Target, rat cystatin-A: MDPGTTGIVGGVSEAKPATPEIQEVADKVKRQLEEKTNEKYEKFKVVEYKSQVVAGQILFMKVDVGNGRFLHMKVLRGLSGDDDLKLLDYQTNKTKNDELTDF

Starting design, an 80-residue minibinder: SLSAREEAKIRRTLRRILRDASEDFISRNRVPSPRLERLFKYFFDSLYRQFRETVDIPEYILEDMFREVYREMRDIIRRR

A model of the two together, with the target as the first chain:
């Protein structure tokens, strides 16, 4: 059995293109990220994401922040609505070619 | 107890999460529709049991949303 990827509950999805809804989640978490990195991002476009069902959802997002710079962030989406979004972790100084992982 | 507004927010979020997981499952399983429907049912039943054991929301909401999304995804599978 290939844990975390193939047809089982709790696995991490394949990377897929961002949707407007995923971008909305990113925008709501943006301030939490900016506080952690001590940087303001003028561009903040999710290019792809992976998801994992927990008691809610974990989202791993690859974000284009401009000038060839990318970051990856890990976000918990709980079931209590819009207020239930938390930045769990992030990785800065990524490039376009850095593959999104389940970190 | 939950207000109608709080309940609507939970239903919307749960629907989005379940659709995302279902669409991922379907896209990764390139098999004929009758087999896909059987695999999806197994997957979705397992997902329901996981949520029921771990989430703190009223069971009637969980049951409603799982049934609604299952029906929608089943119809999508059958139209392929």
């Amino acid at each position: 059995m290939d844990p975390g990827t193939t047809g089982i509950v709790g696995g991490v999805s394949e990377a897929k293109p961002a949707t407007p809804e995923i971008q909305e989640v990113a925008d709501k978490v943006k301030r939490q990220l900016e506080e952690k990195t001590n940087e303001k991002y003028e561009k903040f476009k999710v290019v792809e994401y992976k998801s994992q069902v927990v008691a809610g959802q974990i989202l791993f997002m690859k974000v284009d922040v401009g000038n060839g710079r990318f970051l990856h962030m890990k976000v918990l989406r709980g079931l209590s609505g819009d207020d239930d979004l938390k930045l769990l972790d992030y990785q800065t100084n990524k490039t376009k070619n850095d593959e999104l992982t389940d970190f | 107890s939950l207000s109608a507004r709080e309940e609507a927010k939970i239903r919307r979020t749960l629907r989005r999460i379940l659709r995302d997981a279902s669409e991922d499952f379907i896209s990764r399983n390139r098999v004929p529709s009758p087999r896909l429907e059987r695999l999806f049912k197994y997957f979705f039943d397992s997902l329901y049991r996981q949520f029921r054991e771990t989430v703190d929301i009223p069971e009637y909401i969980l049951e409603d949303m799982f049934r609604e999304v299952y029906r929608e995804m089943r119809d999508i599978i059958r139209r392929r």

The site on the target comprised a strand surface bearing Lys16, Tyr49, Ser51, Val53 and Gln57, a helix carrying Glu21 and Ile22, the N-terminal segment, and loops around Ala55 and Leu79. The binder met it mainly through helices 1 and 2. All structures were computed, and every statement about binding rests on a prediction for the modelled interface, not on a measurement. Each variant was made from and compared with the best design so far, called the reference.

The first variant was R16F+S46E. In binder helix 1, Arg16 had formed a salt bridge with target Glu21 while lying near the like-charged target Arg77, and in helix 2, Ser46 had grazed target Val9. The pair was predicted to strengthen binding and became the reference. Phe16 lay against target Glu21, Ile22 and Gln57, and Glu46 made fuller contact with target Val9. Added packing and relief of charge repulsion may have outweighed the lost salt bridge, although neither substitution was tested alone.

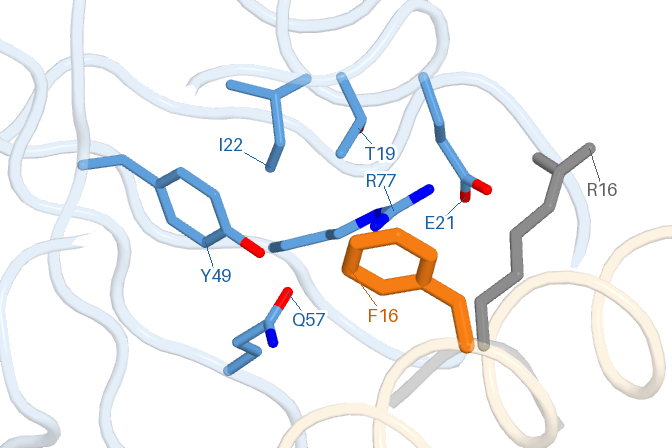
R16F is shown with target residues including Glu21, Ile22, Gln57 and Arg77, with the old side chain gray, the new one orange and the target's residues blue. Each close-up shows one of several predicted models, with close polar atoms joined by dashes; the description keeps to bonds found in a majority of the models.

I17Y+D24K altered two positions in helix 1. Ile17 had rested on target Gly56, Gln57 and Leu79, while Asp24 had contacted target Ser13 and hydrogen-bonded to the backbone of target Glu14. The predicted effect was strongly negative, and the reference was kept. The variant could not be placed reliably on the target, so its contacts were unknown. Tyrosine may have been too large for the space, and lysine cannot accept a backbone hydrogen bond as aspartate can.

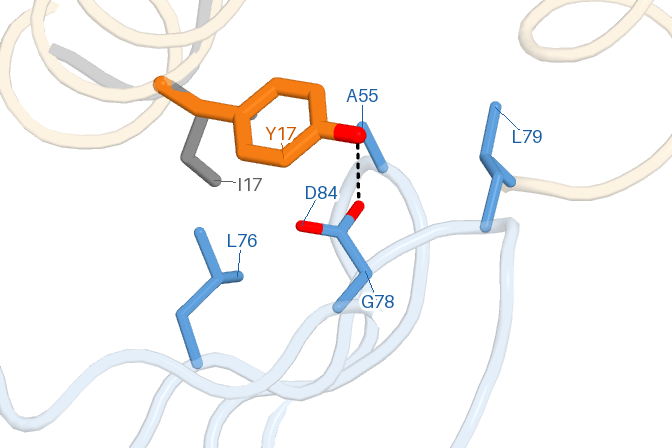
I17Y is shown near target Ala55, Gly78 and Leu79, with the old binder laid onto the new pose.

In helix 2, F43A+T54Y replaced Phe43, which had packed against target Val9, and Thr54, which had only brushed target Ala55. This variant was predicted to diminish binding and was set aside. Ala43 contacted target Ile8, and Tyr54 stayed peripheral. Helix 1 gained contacts with the target's N-terminal segment but lost hydrogen bonds from binder Asp20 to target Gln57 and from binder Asp24 to target Glu14, possibly an unfavorable exchange.

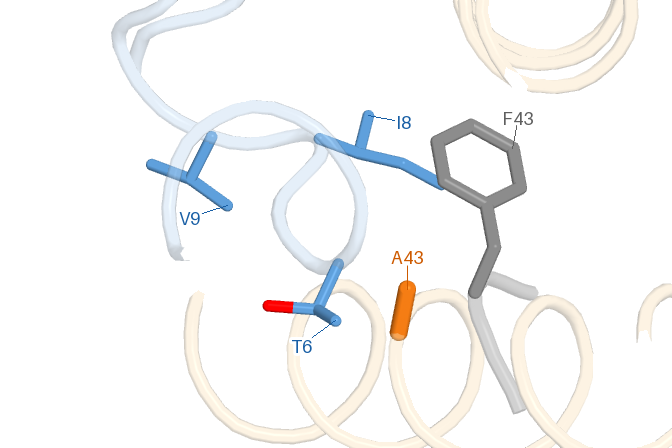
F43A is shown beside target Thr6, Ile8 and Val9.

I10L+T54K changed binder Ile10, which had sat against target Ser80 and Gly81, and binder Thr54, at the edge of target Ala55. It was predicted to boost binding slightly, and both substitutions were carried forward. Leu10 now met target Leu79, whereas Lys54 made only glancing contact with target Thr6, Ile8 and Ala55. The hydrophobic pairing of two leucines was a plausible, though unisolated, source of the small gain.

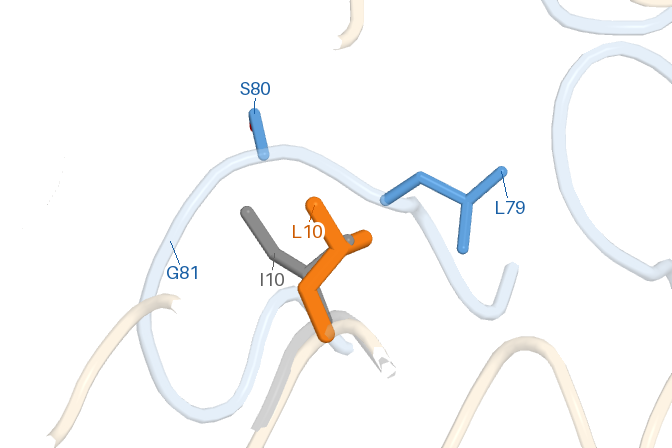
I10L is shown with target Leu79, Ser80 and Gly81.

R5N+D20L removed two charges from helix 1. Arg5 had no lasting partner on the target, while Asp20 had formed a salt bridge with target Lys16 and hydrogen bonds with target Tyr49 and Ser51. The substitutions were predicted to weaken binding greatly and were not kept. No dependable model of the complex emerged. Loss of Asp20 was the likelier cause, since leucine would leave a charged amine and two hydroxyl groups on the target without their partner.

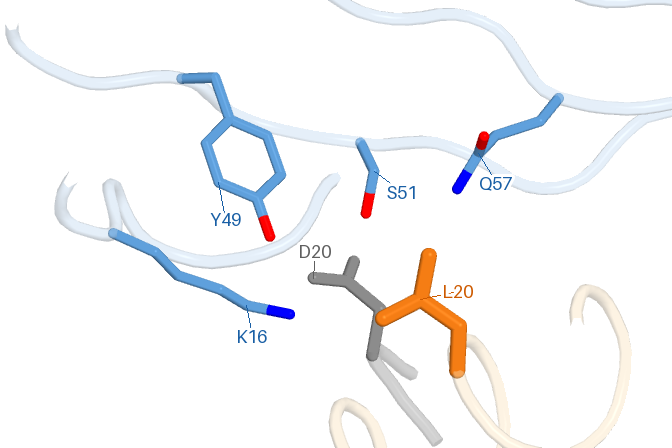
D20L is shown among target Lys16, Tyr49, Ser51 and Gln57.

A21F+R28T involved two lightly engaged binder residues, Ala21 near target Val53 and Arg28 near target Gly10, Val12 and Glu14. Its predicted effect was negative, leaving the reference unchanged. Phe21 packed against target Val9 and Val53, and Thr28 scarcely reached target Glu14. The extra hydrophobic contact did not explain the result, although the ring may have crowded the interface, or the positive charge near target Glu14 may have been missed.

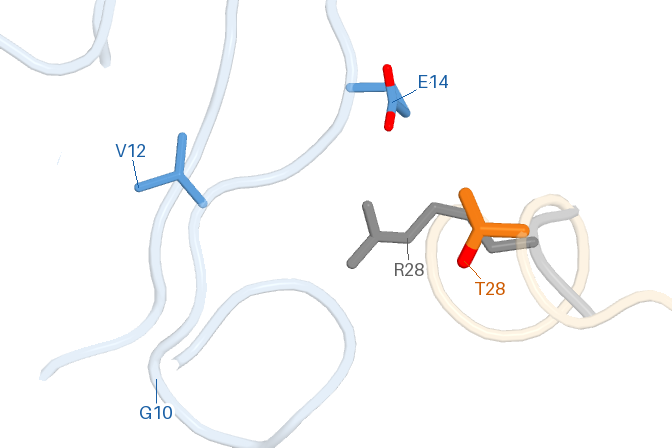
R28T is shown with target Gly10, Val12 and Glu14.

The single substitution Q50H replaced a helix 2 glutamine that had lain against target Ile8 and Val9. It was predicted to strengthen binding and entered the reference. His50 kept the contact with target Val9, added one with target Val54 and hydrogen-bonded to that residue's backbone. The imidazole ring probably suited this spot because it offered both a flat surface for the valines and a polar nitrogen for the exposed main chain.

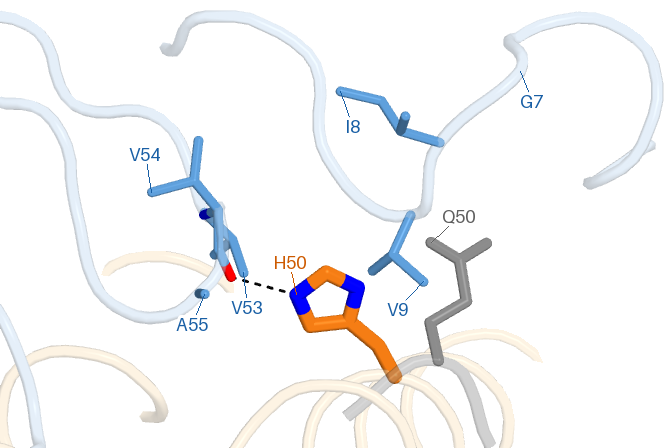
Q50H is shown among target residues including Ile8, Val9 and Val54.

F43A+V55A shortened binder Phe43, then in contact with target Met1 and Val9, and the binder loop residue Val55, which had covered target Ala55 and Leu79. Predicted binding was essentially unchanged, and the reference stood. Ala43 and binder Ala21 both met target Ile8, while Ala55 of the binder hardly reached target Leu79 and binder Ile17 lost it. Gains around one target residue may have offset losses around the other.

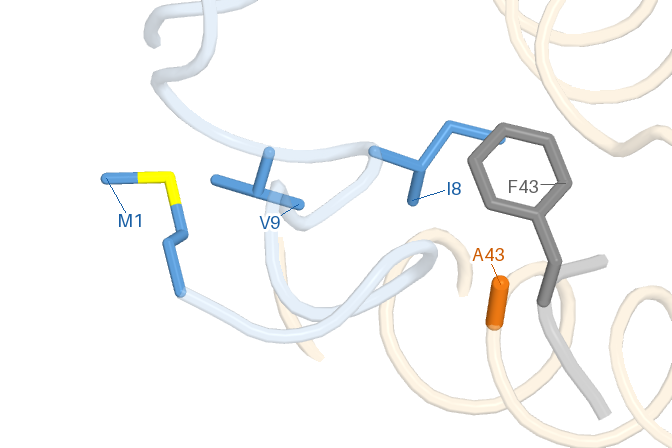
F43A is shown with target Met1, Ile8 and Val9.

F43A+D75E paired the same truncation near target Met1 and Val9 with a change to Asp75 in helix 3, which had made no persistent target contact. The predicted effect was neutral, and the variant was not retained. Glu75 remained off the interface. Binder Ala43 and Phe25 engaged target Ile8, but binder Leu47 lost target Val9 and Val53, again suggesting that packing had been redistributed without net gain.

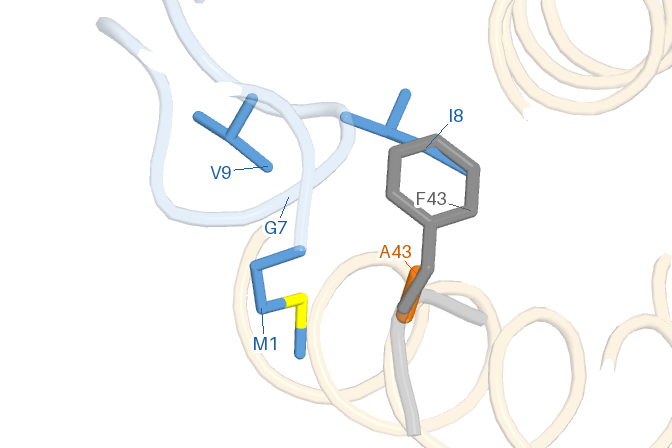
F43A is shown near target Met1, Gly7, Ile8 and Val9.

R12K+R28H exchanged two arginines in helix 1. Arg12 had skirted target Glu21 and Glu24, and Arg28, in this reference, had formed a salt bridge with target Glu14 and a hydrogen bond to the backbone of target Val12. The pair was predicted neither to boost nor to diminish binding appreciably, so the reference remained. Lys12 preserved the charge and the loose contacts, and His28 hydrogen-bonded to target Glu14. Both positions appeared to tolerate a replacement that still complemented the nearby glutamates.

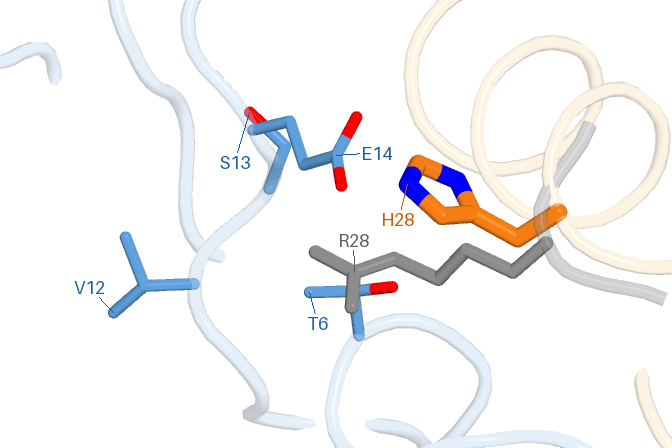
R28H is shown with target Thr6, Val12, Ser13 and Glu14.

F43A+K54Y replaced binder Phe43, still against target Met1 and Val9, and binder Lys54, in marginal contact with target Ala55. The predicted effect was slightly positive, and this variant became the reference. Ala43 sat against target Thr6 and Ile8, binder Ala21 and Phe25 also reached Ile8, and binder Glu46 gained a hydrogen bond to target Thr6. Tyr54 remained marginal. Alanine may have let the target's N-terminal segment settle closer. Ala43 and Tyr54 together had been unfavorable before Leu10 and His50 were present, so their value seemed to depend on context.

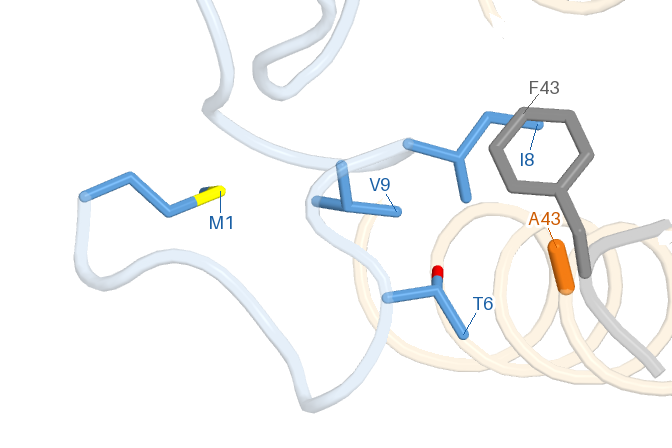
F43A is shown among target Met1, Thr6, Ile8 and Val9.

F16M+Y42Q removed two aromatic rings from the binder. Phe16 had contacted target Glu21, Ile22 and Tyr49, and Tyr42 had hydrogen-bonded to target Thr5 and leaned on target Thr6. Predicted binding stayed about level, and neither substitution was adopted. Met16 retained only target Glu21, and Gln42 had no stable partner. New interactions between binder Lys9 and target Asp83, including a salt bridge, may have compensated, or the rings may have contributed little.

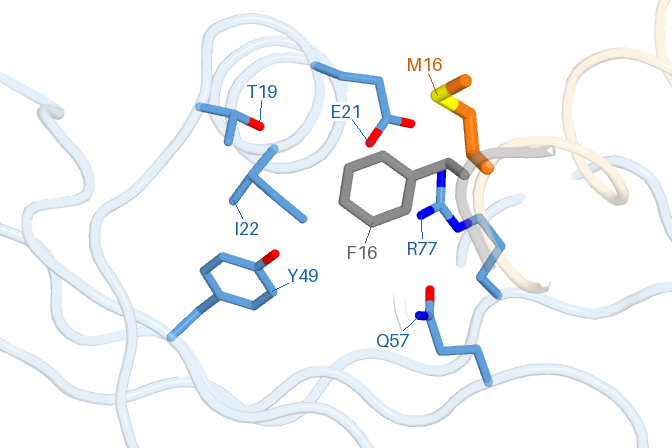
F16M is shown with target residues including Glu21, Ile22 and Tyr49.

A43F restored phenylalanine where binder Ala43 had been touching target Thr6 and Ile8. The reversal was predicted to weaken binding, and alanine was kept. Phe43 contacted target Ile8 but not Thr6, binder Glu46 lost its hydrogen bond to target Thr6, and binder Ala21 lost target Ile8. This single substitution isolated a preference for alanine in this background, probably because the ring displaced the N-terminal segment. The mixed results of the paired F43A variants argued against a general rule.

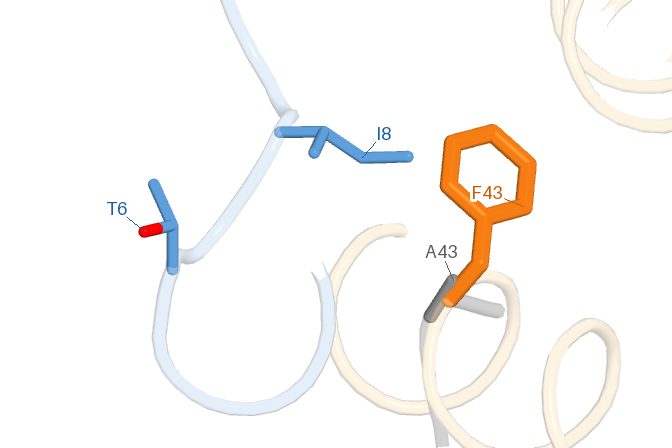
A43F is shown beside target Thr6 and Ile8.

L10I+E46N changed binder Leu10, which had packed against target Leu79, and binder Glu46, which had hydrogen-bonded to the backbone of target Gly4, Thr5 and Thr6 and to the Thr6 side chain. Little change in binding was predicted, and the reference was retained. Ile10 returned to target Ser80 and Gly81, and Asn46 merely grazed target Met1. New salt bridges from binder Arg5 and Lys9 to target Asp82, and from Lys9 to target Asp83, may have balanced the lost hydrogen bonds.

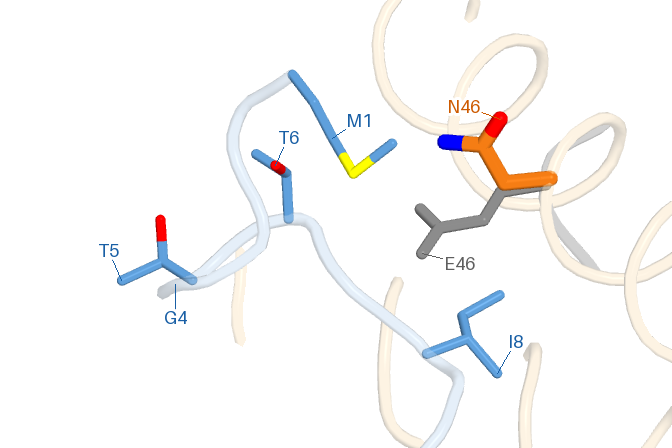
E46N is shown with target residues including Met1, Gly4, Thr5 and Thr6.

The best design carried I10L+R16F+F43A+S46E+Q50H+T54Y. Its interface was modelled with confidence, and it was predicted to bind far more strongly than the starting design.

Final sequence: SLSAREEAKLRRTLRFILRDASEDFISRNRVPSPRLERLFKYAFDELYRHFREYVDIPEYILEDMFREVYREMRDIIRRR

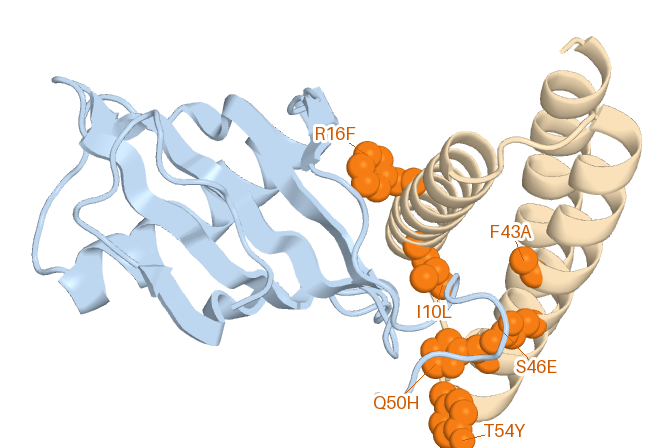
The whole final complex is shown with the target pale blue, the binder pale orange and the side chains that differ from the start as orange spheres.

Overall, the predictions favored a binder with a polar anchor beside a hydrophobic surface. In helix 1, the anchor was Asp20, facing target Lys16, Tyr49 and Ser51, supported by Asp24 at the backbone of target Glu14 and by arginine or histidine at position 28. Binder Leu10, Ile17, Leu47, Phe51 and Val55 supplied the hydrophobic cover for target Val53 and Leu79, and binder position 16 accommodated a nonpolar phenylalanine or methionine. The best-isolated preferences were for histidine at position 50, bonded to the backbone of target Val54, and, in the final background, alanine at position 43 against target Thr6 and Ile8. Binder Tyr42 and Glu46 hydrogen-bonded to the N-terminal segment but appeared replaceable. The predictions disfavored variants that put leucine at binder position 20, lysine at 24, threonine at 28, or an aromatic ring at 17 or 21, although each of these was tested only as part of a pair.